The site on this HPt domain-containing protein posed a mixed chemical problem: a binder had to cover a largely helical patch of nonpolar side chains while accommodating the acidic, basic and polar groups around it. The starting binder was a nanobody of 115 residues.

Target sequence: MDLQDGKCNRQRIVVNIDPDLEELIPGYLGNRLKDIQNAQALLSTGDFESIQRMGHTMKGSGGGYGFDFISAIGLALEEDAKEKNVKNIQASLNSLCDFLERVQVVYK

Starting nanobody: QVQLVESGGGLVQAGGSLRLSCAASGFTSSLRFVAWYRQAPGKEREWVAAIVTKSGEAKYADSVKGRFTISRDNAKNTVYLQMNSLKPEDTAVYYCYVINGSIYWGQGTQVTVSA

The predicted pose of the binder on its target:
Amino acid sequence: MDLQDGKCNRQRIVVNIDPDLEELIPGYLGNRLKDIQNAQALLSTGDFESIQRMGHTMKGSGGGYGFDFISAIGLALEEDAKEKNVKNIQASLNSLCDFLERVQVVYK
Amino acid sequence: QVQLVESGGGLVQAGGSLRLSCAASGFTSSLRFVAWYRQAPGKEREWVAAIVTKSGEAKYADSVKGRFTISRDNAKNTVYLQMNSLKPEDTAVYYCYVINGSIYWGQGTQVTVSA
Repeated sequence: MDLQDGKCNRQRIVVNIDPDLEELIPGYLGNRLKDIQNAQALLSTGDFESIQRMGHTMKGSGGGYGFDFISAIGLALEEDAKEKNVKNIQASLNSLCDFLERVQVVYK
Repeated sequence: QVQLVESGGGLVQAGGSLRLSCAASGFTSSLRFVAWYRQAPGKEREWVAAIVTKSGEAKYADSVKGRFTISRDNAKNTVYLQMNSLKPEDTAVYYCYVINGSIYWGQGTQVTVSA
């Protein structure tokens, strides 16, 4: 199955999370979906500074919740916003969306 | 045409090292964000490491911190994963993942770590 073509869209991405965080995880991930929506609105108005702050916050929070990939996306988003690179911002948001659709959280 | 080619996989004894490469072609610009994922037999795919190639800043999954290093050669449009102190549980197909306008996956390279 070649995921580059989008023909298989159900390959799961597993993330192992400390059970002590279980009650917090749905809210944390739900807020990332809201971040995607908010970033689209910020792009439409050219508010790169707010997108940069969003990226910075995401970079700083992901690791603490067990989502190092989200921290990596936050880093990319922060740098893209500094460059005012709309195309790259959108690509980072698409990647975050794809991750959220595929993530399978395992508490252990 | 855009292509990602992983290489450097193979069979290695526990404690050994391998260096994976992800070479990109057909992109109109330098790579920007590159990650490695891996998928062990019978398991779901999991993230391993990522690098933002302009700054060189990297992030790692806890399971590989201190053992794996991701790096880049922007002139060659290539990203590397240096894997040291390999363990049998590192056995997996390793996939390159690129964000550059769209999302691209490589076809994978097999890493097998024997006890």

All structures and effects on binding were computed, not measured. Numbering runs sequentially along each chain and follows no antibody scheme. Each step modified the template, meaning the best design so far.

## Step 1: Positions 32 and 101

Under R32→W + G101→I, predicted binding was worse. In CDR1, the binder's R32 had formed a salt bridge with target D80, touched N88 and hydrogen-bonded to S92, while G101 in CDR3 had grazed target K87, N88 and A91. The variant could not be placed reliably, leaving its contacts unknown.

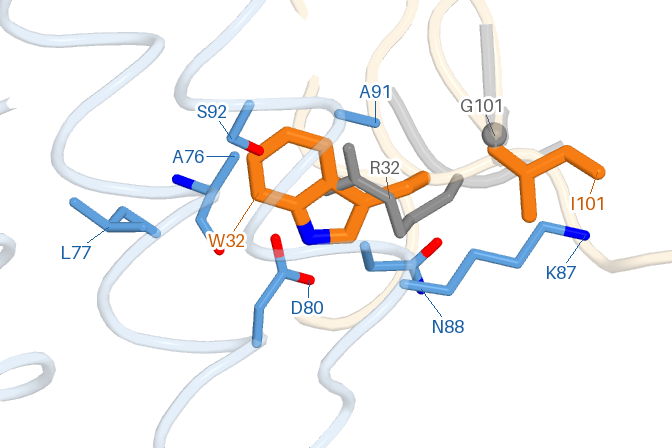
R32→W + G101→I overlaid on the template's pose near target D80, K87 and N88, with old side chains gray, new ones orange and target residues blue. Here and below, any dashes link polar atoms that lie close in one sampled model; the text counts only contacts that most of the models share.

## Step 2: Positions 32 and 97

The short version for R32→M + Y97→L: likely worse predicted binding. The replacements removed the charge facing target D80 and the CDR3 hydroxyl available to bond with target S95. Without a dependable pose, neither loss could be singled out.

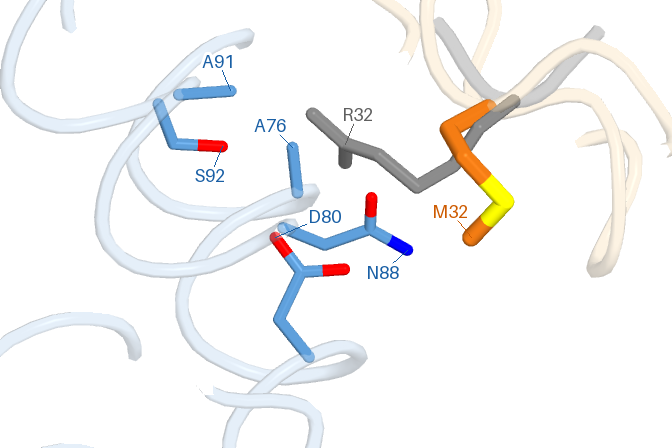
R32→M overlaid on the template's pose near target D80, N88 and S92.

## Step 3: Positions 32 and 101

Predicted binding after R32→E + G101→W was reduced, tentatively. Glutamate would put a negative charge where arginine had paired with target D80, but repulsion remained an inference because the binder's placement was uncertain.

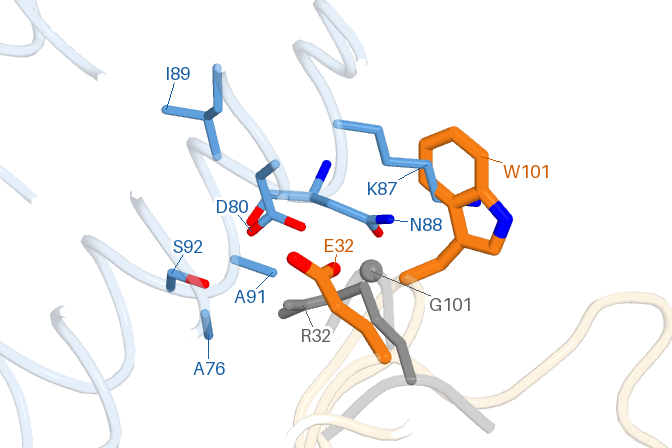
R32→E + G101→W overlaid on the template's pose near target D80, K87 and N88.

## Step 4: Positions 59 and 99

Compared with the template, the binder carrying K59→F + I99→S showed a large gain in predicted affinity. In CDR2, lysine had touched only target A72, whereas phenylalanine covered S71, A72 and L75, plausibly burying more nonpolar surface. In CDR3, serine exchanged isoleucine's packing for hydrogen bonds to target S95 and the A91 backbone.

Binder E57 also gained a salt bridge with the target's own K59, and binder Y97 met target F69. Both replacements entered the template, their contributions unseparated.

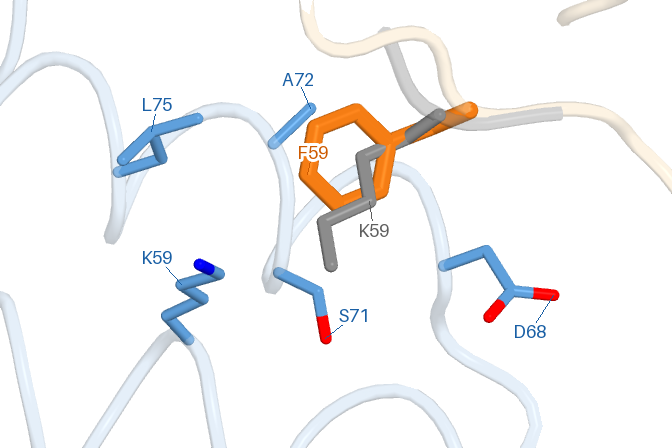
K59→F beside target S71, A72 and L75.

## Step 5: Position 101

Under G101→R, modelled binding was better. Where glycine had made only glancing contact, arginine lay against target K87. The added contact may have outweighed the closeness of like charges. R101 was carried forward.

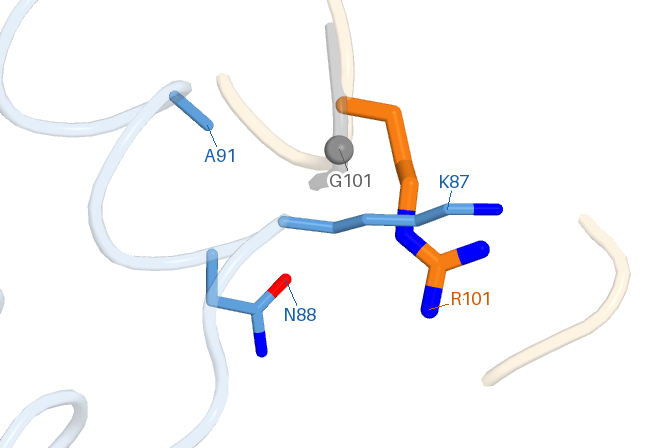
G101→R beside target K87, N88 and A91.

## Step 6: Position 103

The short version for I103→V: much worse expected binding. Isoleucine in CDR3 had rested against target D98; valine, one carbon smaller, held no steady contact. Binder Y97 also lost target F69, suggesting effects beyond the shortened side chain.

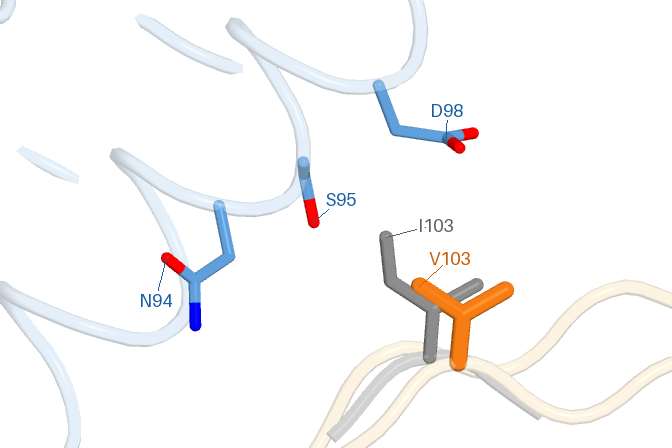
I103→V near target N94, S95 and D98.

## Step 7: Positions 32 and 59

Predicted binding after R32→M + F59→H was sharply reduced. Methionine could not reproduce the salt bridge to target D80, and histidine offered a more polar ring to target A72 and L75. No trustworthy pose emerged to test either explanation.

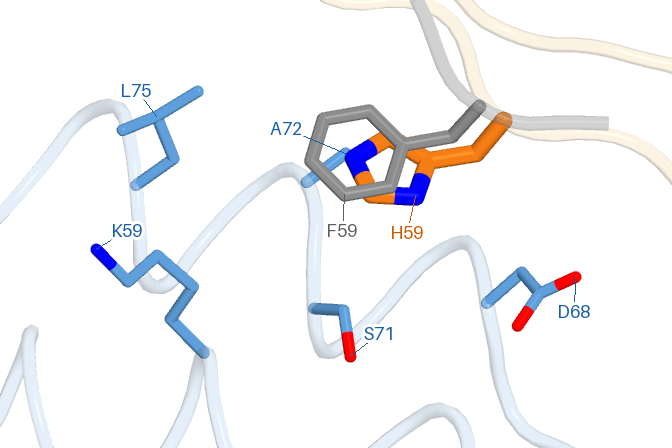
F59→H near target S71, A72 and L75.

## Step 8: Positions 100 and 101

Compared with the template, the binder carrying N100→D + R101→Q gained predicted affinity. Position 100 stayed marginal, brushing target A91, while glutamine only skimmed target K87 and N88. Binder F33 picked up contact with target A76. Less positive charge near target K87 may have helped, and both replacements were kept.

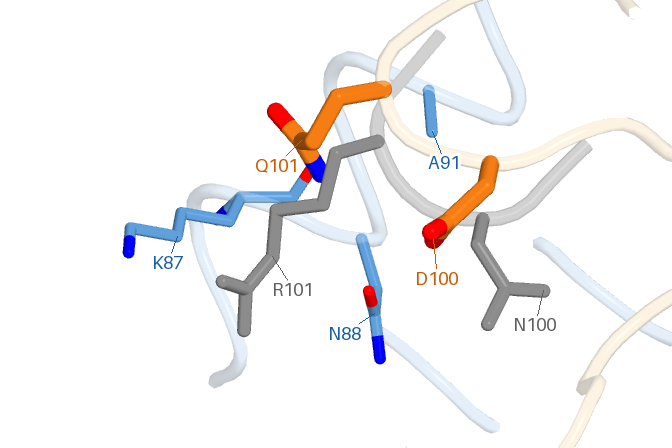
N100→D + R101→Q near target K87, N88 and A91.

## Step 9: Positions 32 and 33

Under R32→I + F33→Y, computed binding was far worse. Isoleucine lacked arginine's polar groups, and tyrosine added a hydroxyl to a ring that had nestled among the nonpolar target residues F69, A72, I73 and A76. Either could have hurt, but the pose was unresolved.

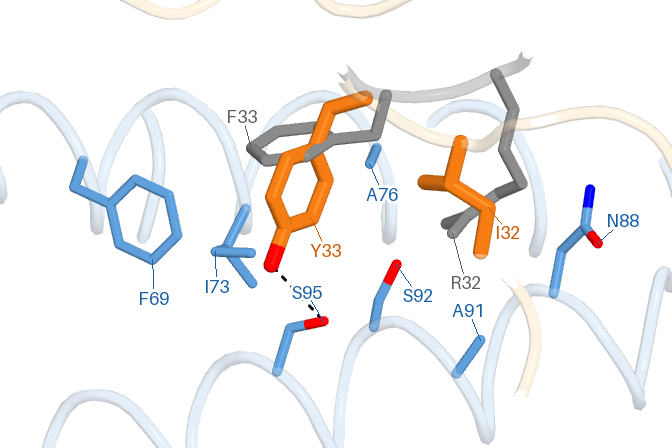
R32→I + F33→Y near target F69, I73, A76 and N88.

## Step 10: Positions 54 and 97

The short version for K54→H + Y97→S: much weaker predicted binding. In CDR2, histidine traded lysine's salt bridge with target E83 for a hydrogen bond. Serine lost tyrosine's contact with target F69, as did the binder's framework residue Y37, suggesting that the aromatic packing there had loosened.

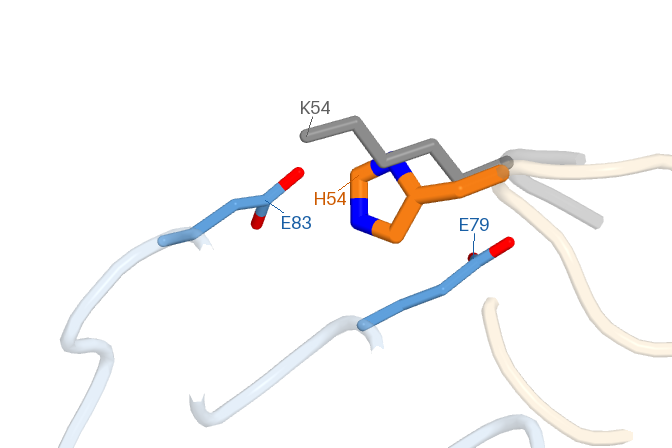
K54→H beside target E79 and E83.

## Step 11: Positions 32 and 55

Modelled binding after R32→I + S55→A was greatly reduced. Isoleucine still touched target N88 but gave up arginine's salt bridge and hydrogen bonds. Alanine settled against target L75, which serine had hardly reached, apparently without compensating.

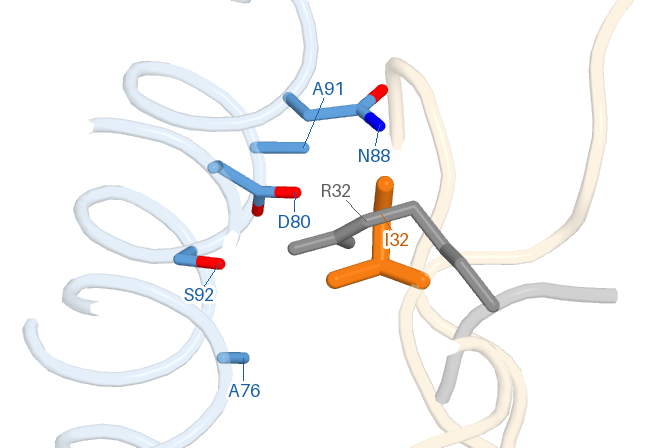
R32→I near target D80, N88 and S92.

## Step 12: Positions 54 and 103

Compared with the template, the binder carrying K54→Y + I103→V showed a large loss of predicted affinity. Tyrosine forfeited the salt bridge with target E83, and binder E57 lost its bridge to target K59. Valine retained contact with target D98 this time, so losing that contact could not explain both valine results.

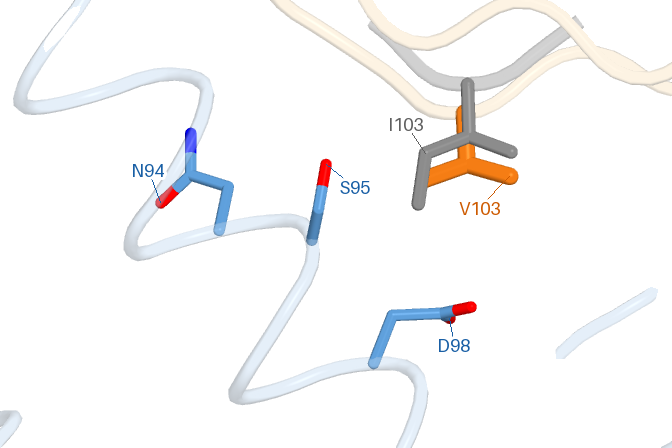
I103→V near target N94, S95 and D98.

## Step 13: Position 32

Under R32→Y, predicted binding was far worse. Tyrosine preserved hydrogen bonds to target S92 and the N88 backbone, but not the salt bridge to D80. Binder F33 lost target A76, and binder Y37 and Y97 lost target F69. This isolated replacement suggested that arginine's charge and reach helped seat the wider interface.

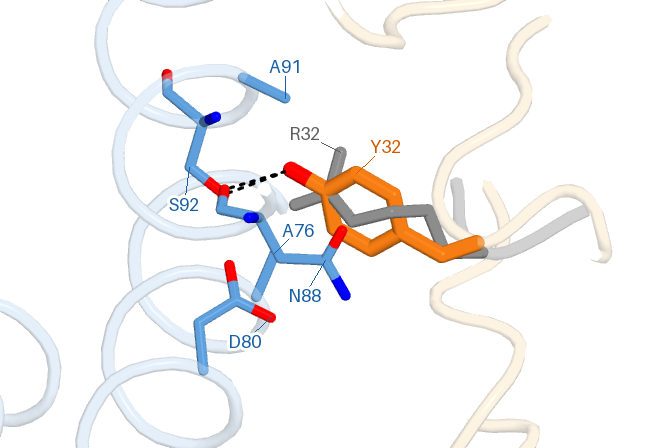
R32→Y near target D80, N88, A91 and S92.

## Step 14: Positions 59 and 97

The short version for F59→L + Y97→F: much worse expected binding. Leucine still covered target S71, A72 and L75, while F97, lacking the hydroxyl, only grazed target F69. Salt bridges from binder E57 and K65 to target K59 and D68, respectively, also disappeared. The cost could not be assigned to either replacement alone.

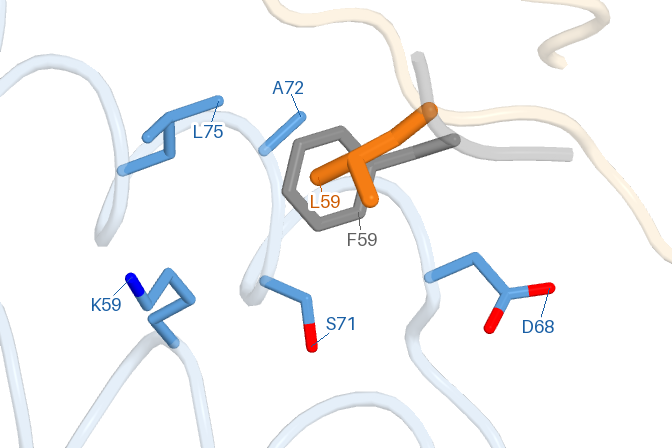
F59→L beside target S71, A72 and L75.

## Step 15: Positions 32 and 97

Computed binding after R32→W + Y97→F was strongly reduced. Tryptophan spread across target A76, N88, A91 and S92 without arginine's polar bonds, and F97 no longer reached target F69. Broader packing at position 32 seemed unable to offset these losses.

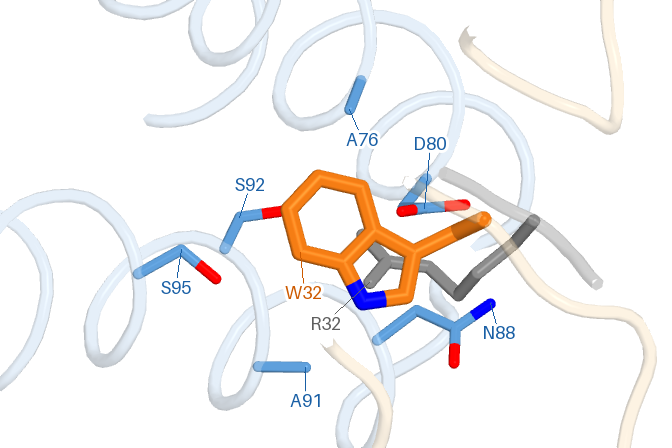
R32→W near target A76, D80, N88 and S92.

## Step 16: Positions 99 and 101

Compared with the template, the binder carrying S99→F + Q101→R showed a steep loss of predicted affinity. Phenylalanine removed the hydroxyl that had bonded to target S95 and added bulk. Since R101 had been tolerated earlier, F99 was the likelier cause, though no reliable pose supported that inference.

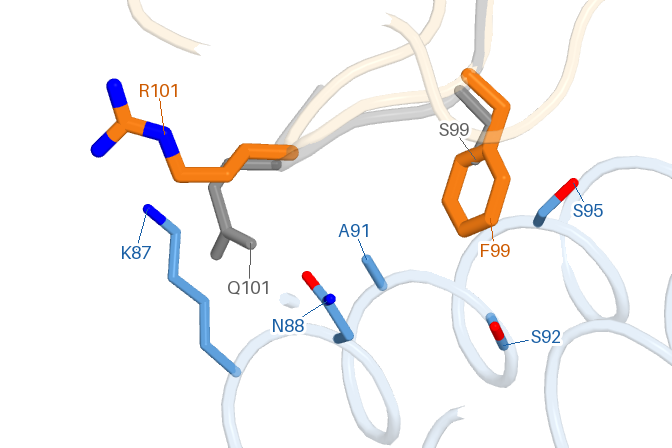
S99→F + Q101→R near target K87, A91 and S95.

## Step 17: Positions 33 and 54

Under F33→L + K54→N, predicted binding was essentially unaffected. Of phenylalanine's target partners, leucine retained only F69, and asparagine replaced the salt bridge to target E83 with a hydrogen bond. Binder A50 gained contact with target F69, but the contacts did not fully explain the tolerance. The template stayed unchanged.

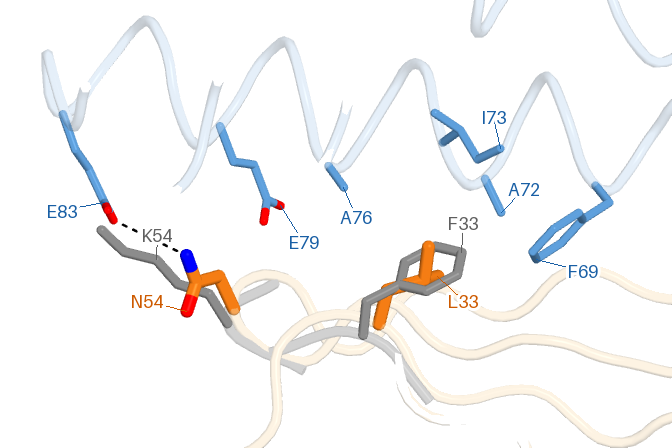
F33→L + K54→N near target F69, A76 and E83.

## Step 18: Position 101

The short version for Q101→E: likely no change in predicted binding. Glutamate turned a faint contact with target K87 into a salt bridge, perhaps repaying only the cost of displacing water from the charges. The template retained Q101.

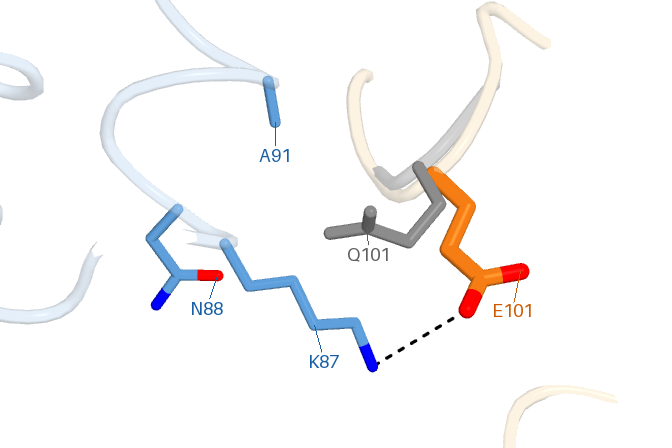
Q101→E beside target K87, N88 and A91.

## Step 19: Positions 58 and 101

Predicted binding after A58→T + Q101→D was improved, tentatively. Position 58 remained out of steady contact, and aspartate lost glutamine's light touch on target K87 and N88. The benefit may have been indirect: binder D100 formed a salt bridge with target K87 and binder T53 met target L75, although other contacts lapsed, including binder E57's bridge to target K59. Both replacements were kept.

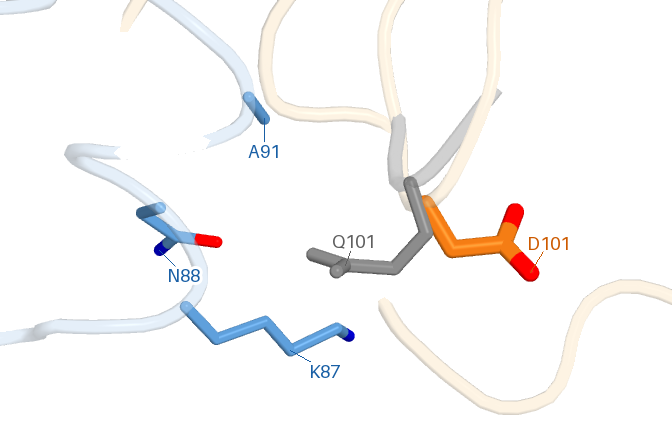
Q101→D near target K87, N88 and A91.

## The resulting design

The best design carried A58→T + K59→F + I99→S + N100→D + G101→D. Its predicted binding was far better than the starting nanobody's, with a confidently modelled interface.

Final nanobody: QVQLVESGGGLVQAGGSLRLSCAASGFTSSLRFVAWYRQAPGKEREWVAAIVTKSGETFYADSVKGRFTISRDNAKNTVYLQMNSLKPEDTAVYYCYVSDDSIYWGQGTQVTVSA

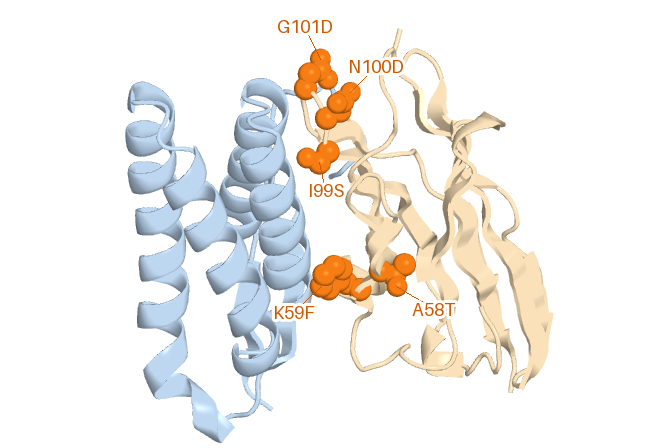
The whole final complex, with the target pale blue, the binder pale orange and side chains that differ from the start as orange spheres.

The predictions favored arginine at binder position 32, reaching target D80, N88 and S92. They also favored a nonpolar core, with binder F33, Y37, W47 and Y97 around target F69, and isoleucine at 103 beside target D98. The largest gain paired phenylalanine at 59, over target A72 and L75, with a small, hydrogen-bonding serine at 99. Binder R45, never varied, bonded backbone to backbone with target R12 and V14.

At the edges, the favored design set binder K54 against target E83 and binder D100 against target K87. Position 101 accepted varied polar side chains, and leucine at 33 was tolerated together with asparagine at 54. The predictions argued most directly against replacing R32 or shortening I103 and, from paired replacements only, against changing Y97 or F59 or putting a bulky ring at 99.